A nanobody against the ribosomal silencing factor RsfS

RsfS is a bacterial protein that keeps the two ribosomal subunits from joining.

Target sequence: MNNLDIAKAIGKAAQDKKASRLVIQDLRNRSDICDYQVVCSASSDRQTQAICSSIEEYLKKNLQVRPIAIEGKQTGHWILIDYGSVIVHVFLEEIRDYYALEDLWSDADLVHLED

Starting nanobody: QVQLVESGGGLVQAGDSLRLSCAASGRTLYIQAMAWFRQAPGKEREFVAAINLNDGSTYYADSVRGRFTISKDNAKNTVNLRMNSLKSEDTAIYYCAAGILALEPYLSDEEPYNYWGQGTQVTVSS

Structure prediction before any mutation:
């Protein structure tokens, strides 16, 4: 299973839990640290936590892939999920807006999920 | 994953100096900022100092400016806090924190930091 397939599966699992502002970035030509970054948001900390759980369960069940680490799940304000070459950010919307995090990804190459 | 381990805490007298170290291990290449926070008994955790690892810029709480210095050891994945002219109000558990983004105007907030150490106790007797 390649890293693009992992990133797309993460995106699908996040959409199943109604994640907002979902972005998948292709970083293979911009970063030595990871190939893809998946960013999404939710309106409550319970929803960010649910998105994180949906991603974990979906990837485990369908791809037999587990994260190296999960950070920030307890608060649900900014959840970081490390899948090695794919990094996932799940933000509480107000945290994403407060820190103007949209600007960090404004010039990246995007991966589009199929309708 | 990133793991942070603080060291160098202890019991000292007012006016003394002390040096804390924070050693980062694991996937440290994506860490862009590191900071020290502290928590005194019965109080909320508060910002002490931060360093932007990309350009070396440093930031300090007003209560420690001029007395504390944060620095990076370029030969290791280690960030240090040199604490001079210690006062009894500096008594606290000192926590190292690391963030994968250096969110410049917000380095004094806790939310930008994804990784936290277990803390090291500093006690300043008067």
């Amino acid at each position: 299973m390649n890293n693009l397939d992992i990133a797309k599966a993460i995106g699908k699992a996040a959409q199943d839990k109604k994640a907002s502002r979902l972005v998948i970035q292709d970083l293979r030509n911009r970063s030595d640290i990871c190939d893809y970054q998946v960013v999404c948001s939710a309106s409550s900390d319970r929803q960010t936590q649910a998105i994180c759980s949906s991603i974990e369960e979906y990837l485990k069940k369908n791809l037999q892939v587990r994260p190296i680490a999960i950070e920030g799940k307890q608060t649900g304000h900014w959840i970081l999920i490390d899948y090695g070459s794919v990094i996932v950010h799940v933000f509480l919307e107000e945290i994403r807006d407060y820190y103007a995090l949209e600007d960090l990804w404004s010039d990246a190459d995007l991966v589009h999920l199929e309708d | 994953q990133v793991q942070l381990v603080e060291s160098g805490g202890g019991l000292v007298q007012a006016g003394d100096s002390l040096r804390l170290s924070c050693a980062a291990s694991g996937r440290t290449l994506y860490i862009q900022a590191m900071a020290w926070f502290r928590q005194a008994p019965g109080k909320e955790r508060e910002f002490v100092a931060a360093i932007n690892l990309n350009d070396g810029s440093t930031y300090y709480a007003d209560s420690v400016r001029g007395r504390f210095t944060i620095s990076k050891d370029n030969a290791k994945n280690t960030v240090n806090l040199r604490m001079n002219s210690l006062k009894s109000e500096d008594t606290a558990i000192y926590y190292c924190a690391a963030g994968i983004l250096a969110l410049e105007p917000y380095l004094s907030d806790e939310e930008p930091y994804n990784y936290w150490g277990q803390g090291t106790q500093v006690t300043v007797s008067s």

The site on RsfS spanned strands (including E71, W78, L80, D82 and I87), helical residues (I95, Y98, Y99, L101 and L104) and loops (including I33, H77 and W105). Numbering is sequential along each chain, with no antibody scheme applied. All structures and effects on binding were computed, not measured. Each round made replacements in the nanobody's incumbent, the best design so far.

Round 1 tried R27I in CDR1 with I100R and L103S in CDR3, and predicted binding was far looser than at the start. R27 had formed a salt bridge with target D82, I100 had rested on target W78, L80 and H89, and L103 on target Y99 and L101. The variant could not be placed reliably. Removing a charge pair while making two hydrophobic contacts polar was plausibly too much.

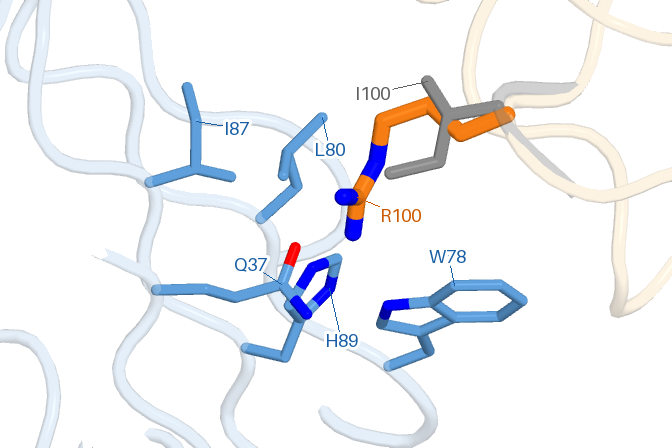
I100R, laid onto the earlier pose near target W78, L80 and H89, with the old side chain gray, the new one orange and target residues blue. These views use one predicted model apiece and draw its polar contacts as dashes; some don't hold up in repeat predictions, and the text doesn't count them.

Round 2 brought L29V and Y30S in CDR1 and Y106L in CDR3: modelled binding deteriorated sharply. L29 and Y30 had leaned on target I33, and Y106 on target Y98 and Y99. All three side chains shrank, perhaps giving up too much surface, and no dependable pose emerged.

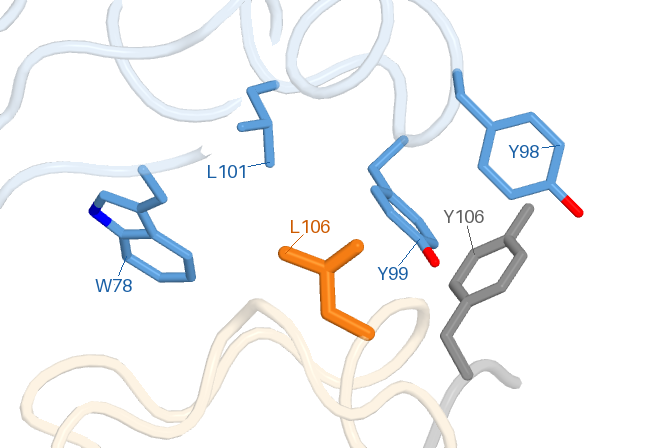
Y106L beside target Y98 and Y99.

In round 3 the replacement was Y30K alone; relative to the incumbent, predicted binding improved, and it was kept. The tyrosine had packed against target I33 and hydrogen-bonded to target D82, whereas the lysine only grazed I33. These contacts did not explain the gain, though a positive charge near acidic D82 may have helped.

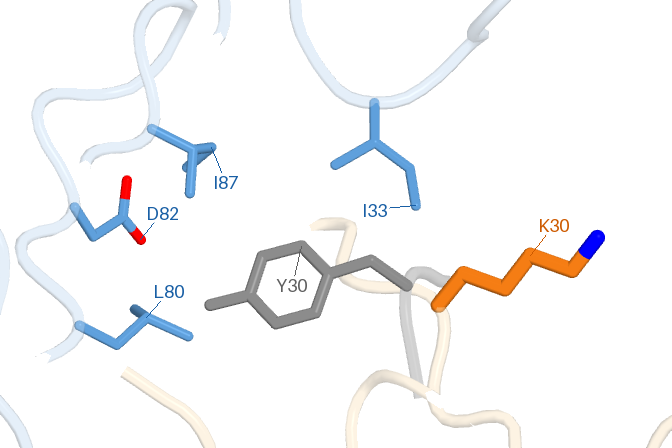
Y30K near target I33 and D82.

Round 4 combined R27K, L103I and E111D, and binding was expected to be much looser. Position 27 went from packing on target I68 to brushing D82, while I103 added target W78 to the leucine's contacts. In CDR3, E111 had hydrogen-bonded to target H77 and lain along I95 and Y99, but the shorter aspartate reached only Y99. Binder I100 also lost target W78. Reduced reach at 111 was one possible cause.

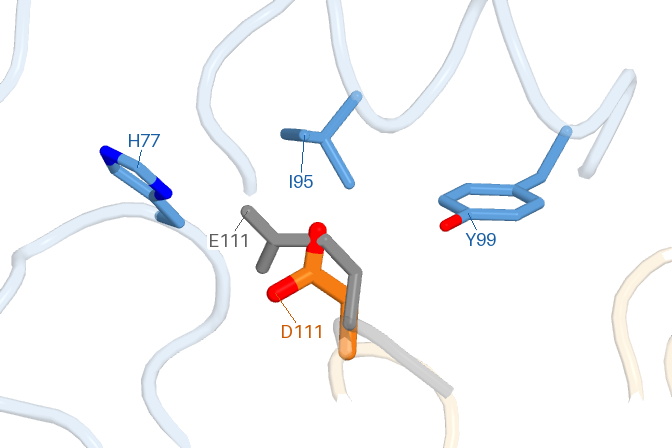
E111D with target H77, I95 and Y99.

Round 5 made L101I, Y106F and N114H, all in CDR3: computed binding improved, and all three were carried forward. Binder residue 101 moved from target W78 and L104 to target I33, L101 and W105. F106 kept both target tyrosines, Y98 and Y99, without a hydroxyl. H114 retained target W78 and L80, added E71 and hydrogen-bonded to the W78 backbone. Nearby, binder P112 gained W78, while I100 lost it and E111 lost target H77. The loop seemed to have resettled, and no single replacement could be credited.

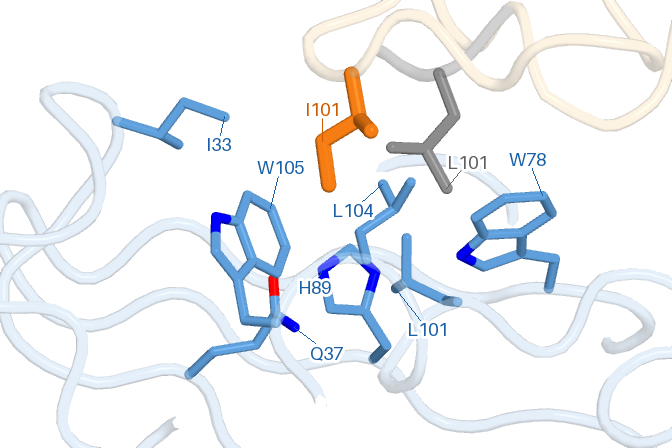
Binder L101I among target I33, W78, L101, L104 and W105.

For round 6, with I101W, H114F and Y115D, predicted binding was worse than the incumbent's. The tryptophan touched more of the target, including a hydrogen bond to Q37. However, F114 lacked the histidine's backbone hydrogen bond, and D115 put a negative charge beside target E71, where the tyrosine had packed. Those costs may have outweighed the added surface.

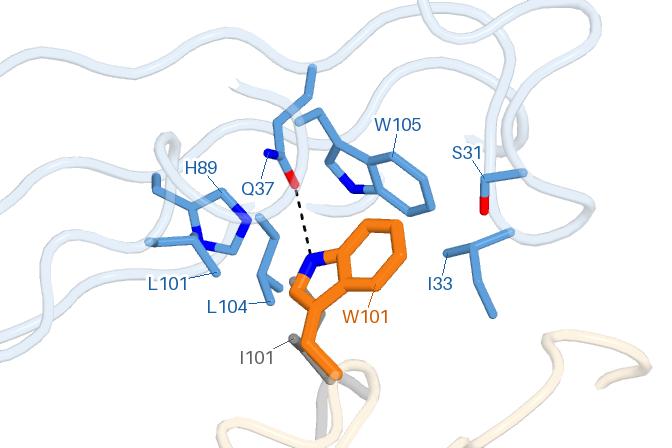
I101W among target I33, Q37, L104 and W105.

Round 7 tested R27S, I100Y and F106I, which were predicted to bind far more loosely, and no trustworthy pose was found. R27 had been only skimming target I68, so suspicion fell more on crowding where I100 met target L80 and I87, or on losing the ring against target Y98 and Y99.

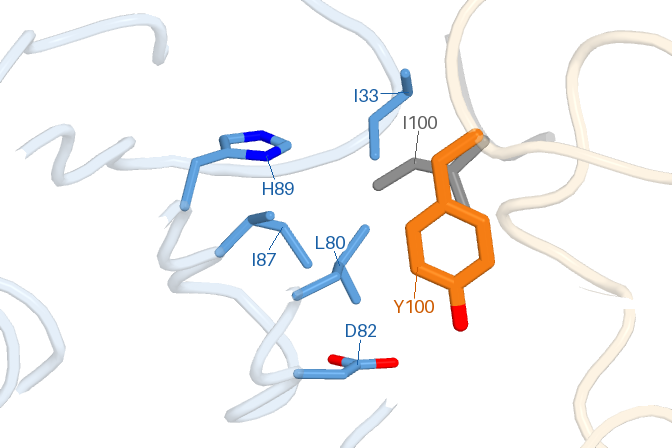
I100Y near target L80, I87 and H89.

Round 8 introduced R27H, I101P and F106I: modelled binding again deteriorated greatly, leaving the pose uncertain. Proline restricts the backbone and could have pulled binder residue 101 away from target I33, L101 and W105, but the ring at 106 was also missing again.

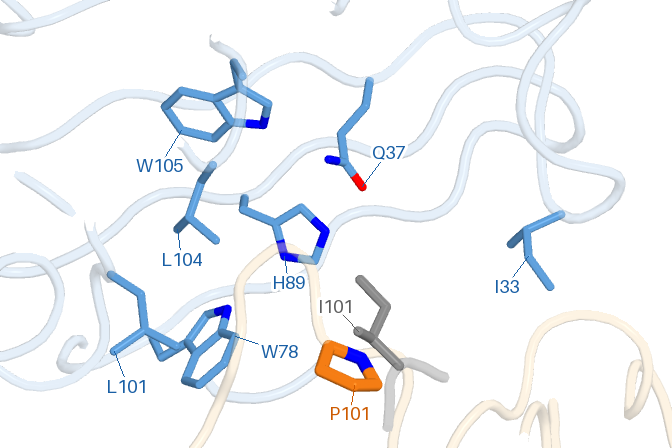
I101P near target I33, L101 and W105.

In round 9 the sole replacement was P112F in CDR3; computed binding fell far below the incumbent's. Phenylalanine touched target W78 and Y99 just as proline had, but binder L103 lost both residues, and E111 shifted from target Y99 to H77. The compact, rigid proline probably let its neighbours seat properly, which a bulky ring did not.

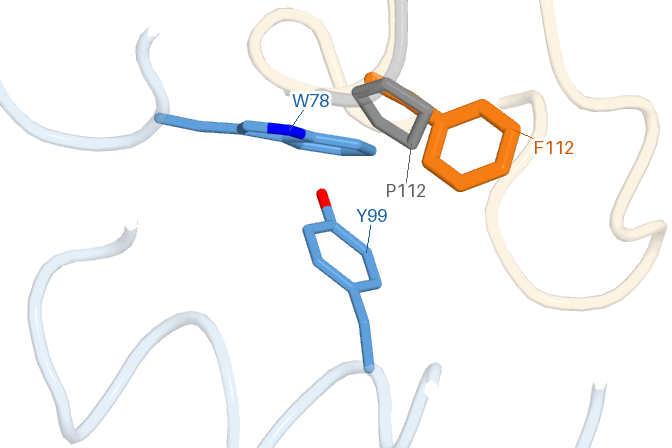
P112F with target W78 and Y99.

Round 10 grouped I101M, P112V and Y115H, and expected binding was much looser. M101 lost target I33, V112 lost target W78, and H115 stayed against target E71. The result was consistent with a preference for proline at 112, although this round did not isolate it.

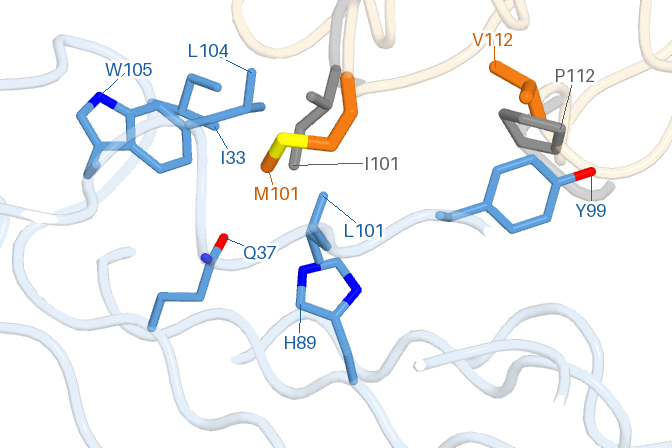
I101M and P112V with target I33, Y99, L101 and W105.

Round 11 made P105K, E111L and Y115K in CDR3: predicted binding improved, and this became the incumbent. Position 105 had no steady contact before or after. Where E111 had touched only target Y99, leucine packed against H77, W78, I95 and Y99, a largely nonpolar patch likely to suit it better than a carboxylate. K115 replaced simple packing on target E71 with a salt bridge, the opposite of round 6's like-charge pairing. Either or both could have contributed.

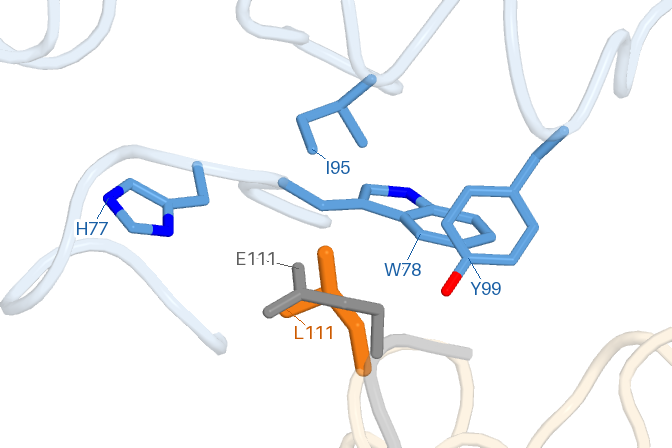
E111L against target H77, W78, I95 and Y99.

For round 12, with N52D and N54K in CDR2 and A102L in CDR3, modelled binding was essentially unchanged, and the incumbent stayed. None of these positions engaged the target steadily in either form, and small contact shifts elsewhere made no evident difference.

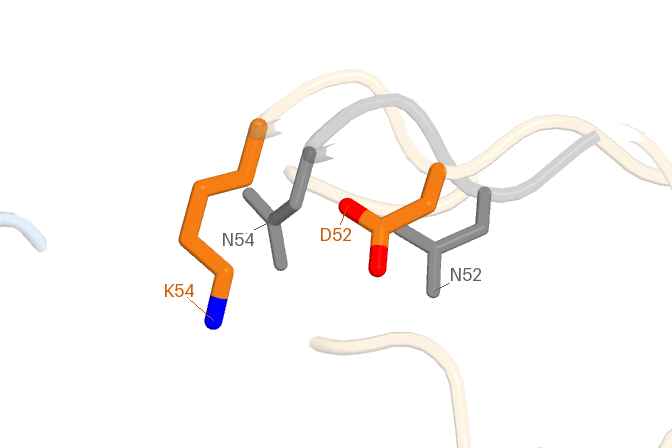
N54K and N52D, with no target residue close enough to draw.

Round 13 tried K105P, F106Y and L111I, and predicted binding was far looser. Position 105 still made no steady contact. Y106 gained a hydrogen bond to the backbone of target Y98, while I111 lost target H77. Isoleucine's earlier branching may have fitted less well, or proline may have altered the loop, but these modest contact changes hardly explained so large a drop.

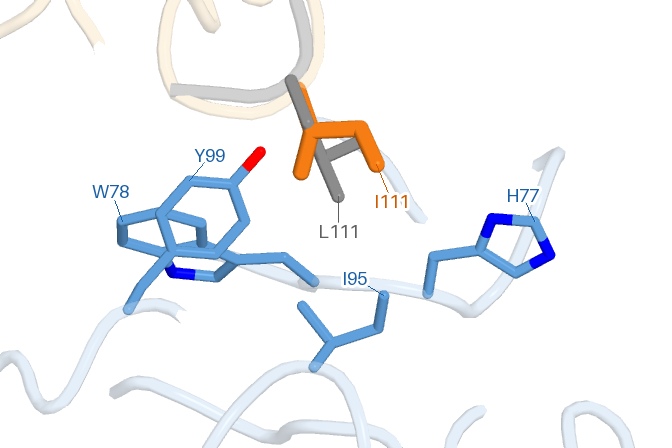
L111I with target H77, W78, I95 and Y99.

Round 14 took N54K alone: computed binding held about steady, and it was not kept. Neither asparagine nor lysine made lasting contact with the target.

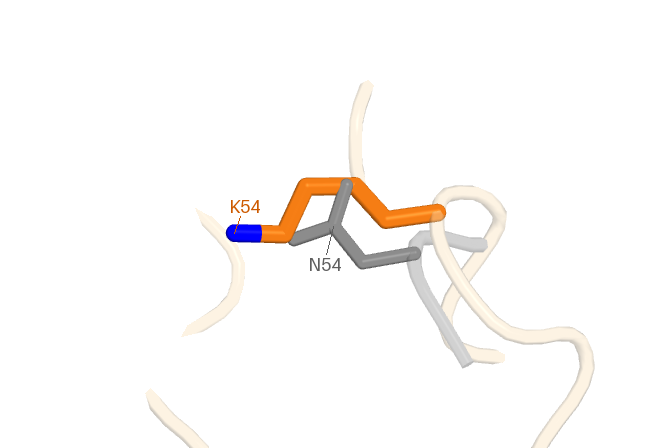
N54K, with no target residue within drawing range.

In round 15 the replacement was D55G in CDR2; predicted binding stayed much the same, as did the incumbent. This position also lay off the interface, so removing its charge apparently mattered little.

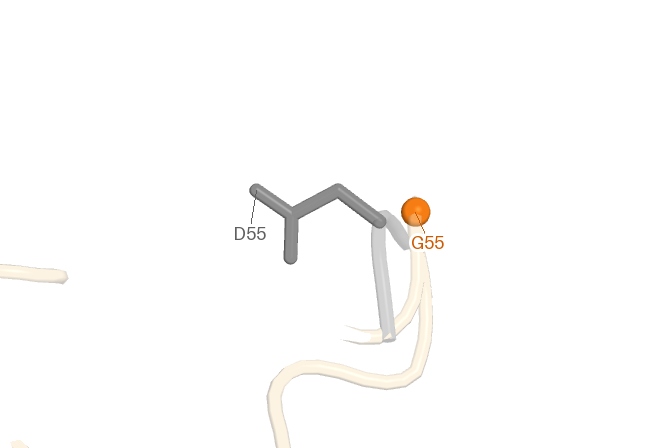
D55G, with no target residue near enough to show.

Round 16 combined I100M, L103I and F106L, and binding was expected to be far looser. M100 kept target L80 and I87, and L106 kept target Y98 and Y99. I103, however, lost target W78 and Y99, retaining only L104, and binder I101 lost target W105. Side chains of similar hydrophobicity apparently differed too much in shape.

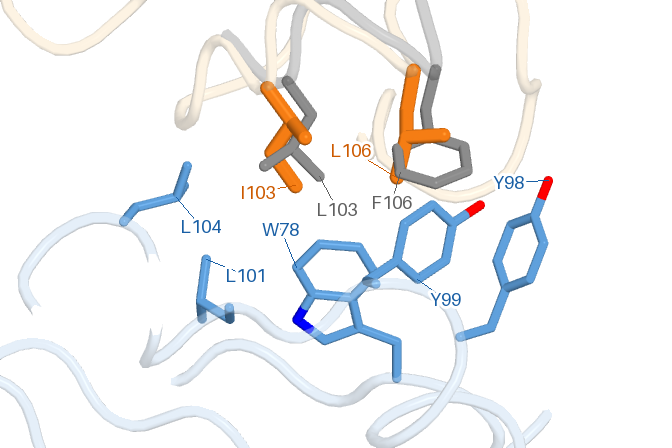
L103I and F106L with target W78, Y98, Y99 and L104.

The best design overall came from round 11 and carried Y30K, L101I, P105K, Y106F, E111L, N114H and Y115K. Its predicted binding was far better than the start's, with a confidently modelled interface. In this final model, both R27 and K30 formed salt bridges with target D82, a pairing not seen for K30 in round 3.

Final sequence: QVQLVESGGGLVQAGDSLRLSCAASGRTLKIQAMAWFRQAPGKEREFVAAINLNDGSTYYADSVRGRFTISKDNAKNTVNLRMNSLKSEDTAIYYCAAGIIALEKFLSDELPYHKWGQGTQVTVSS

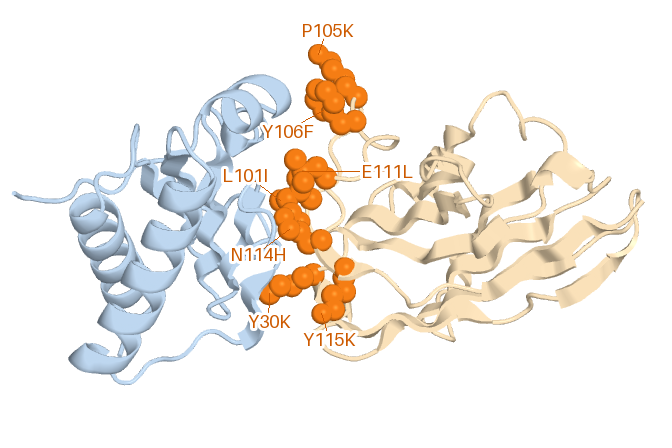
The final complex, with the target pale blue, the binder pale orange and side chains that differ from the start as orange spheres.

The predictions favored a closely fitted, hydrophobic CDR3 flanked by positive charges. At the core, they favored binder I100 on target L80 and I87, I101 on target L101 and W105, L103 and P112 on target W78 and Y99, and L111 reaching target H77 and I95. An aromatic ring at binder 106 suited target Y98 and Y99, H114 lay over target E71, W78 and L80, and binder D109 hydrogen-bonded to Y99. At the edges, they favored binder R27 and K30 facing target D82, and K115 facing target E71.

They disfavored a bulky ring at 112 and, less certainly because those replacements came in groups, an acid at 115, a shortened side chain at 111, aliphatic residues at 106 and departures from isoleucine at 100 or leucine at 103. The CDR2 replacements offered no predicted gain.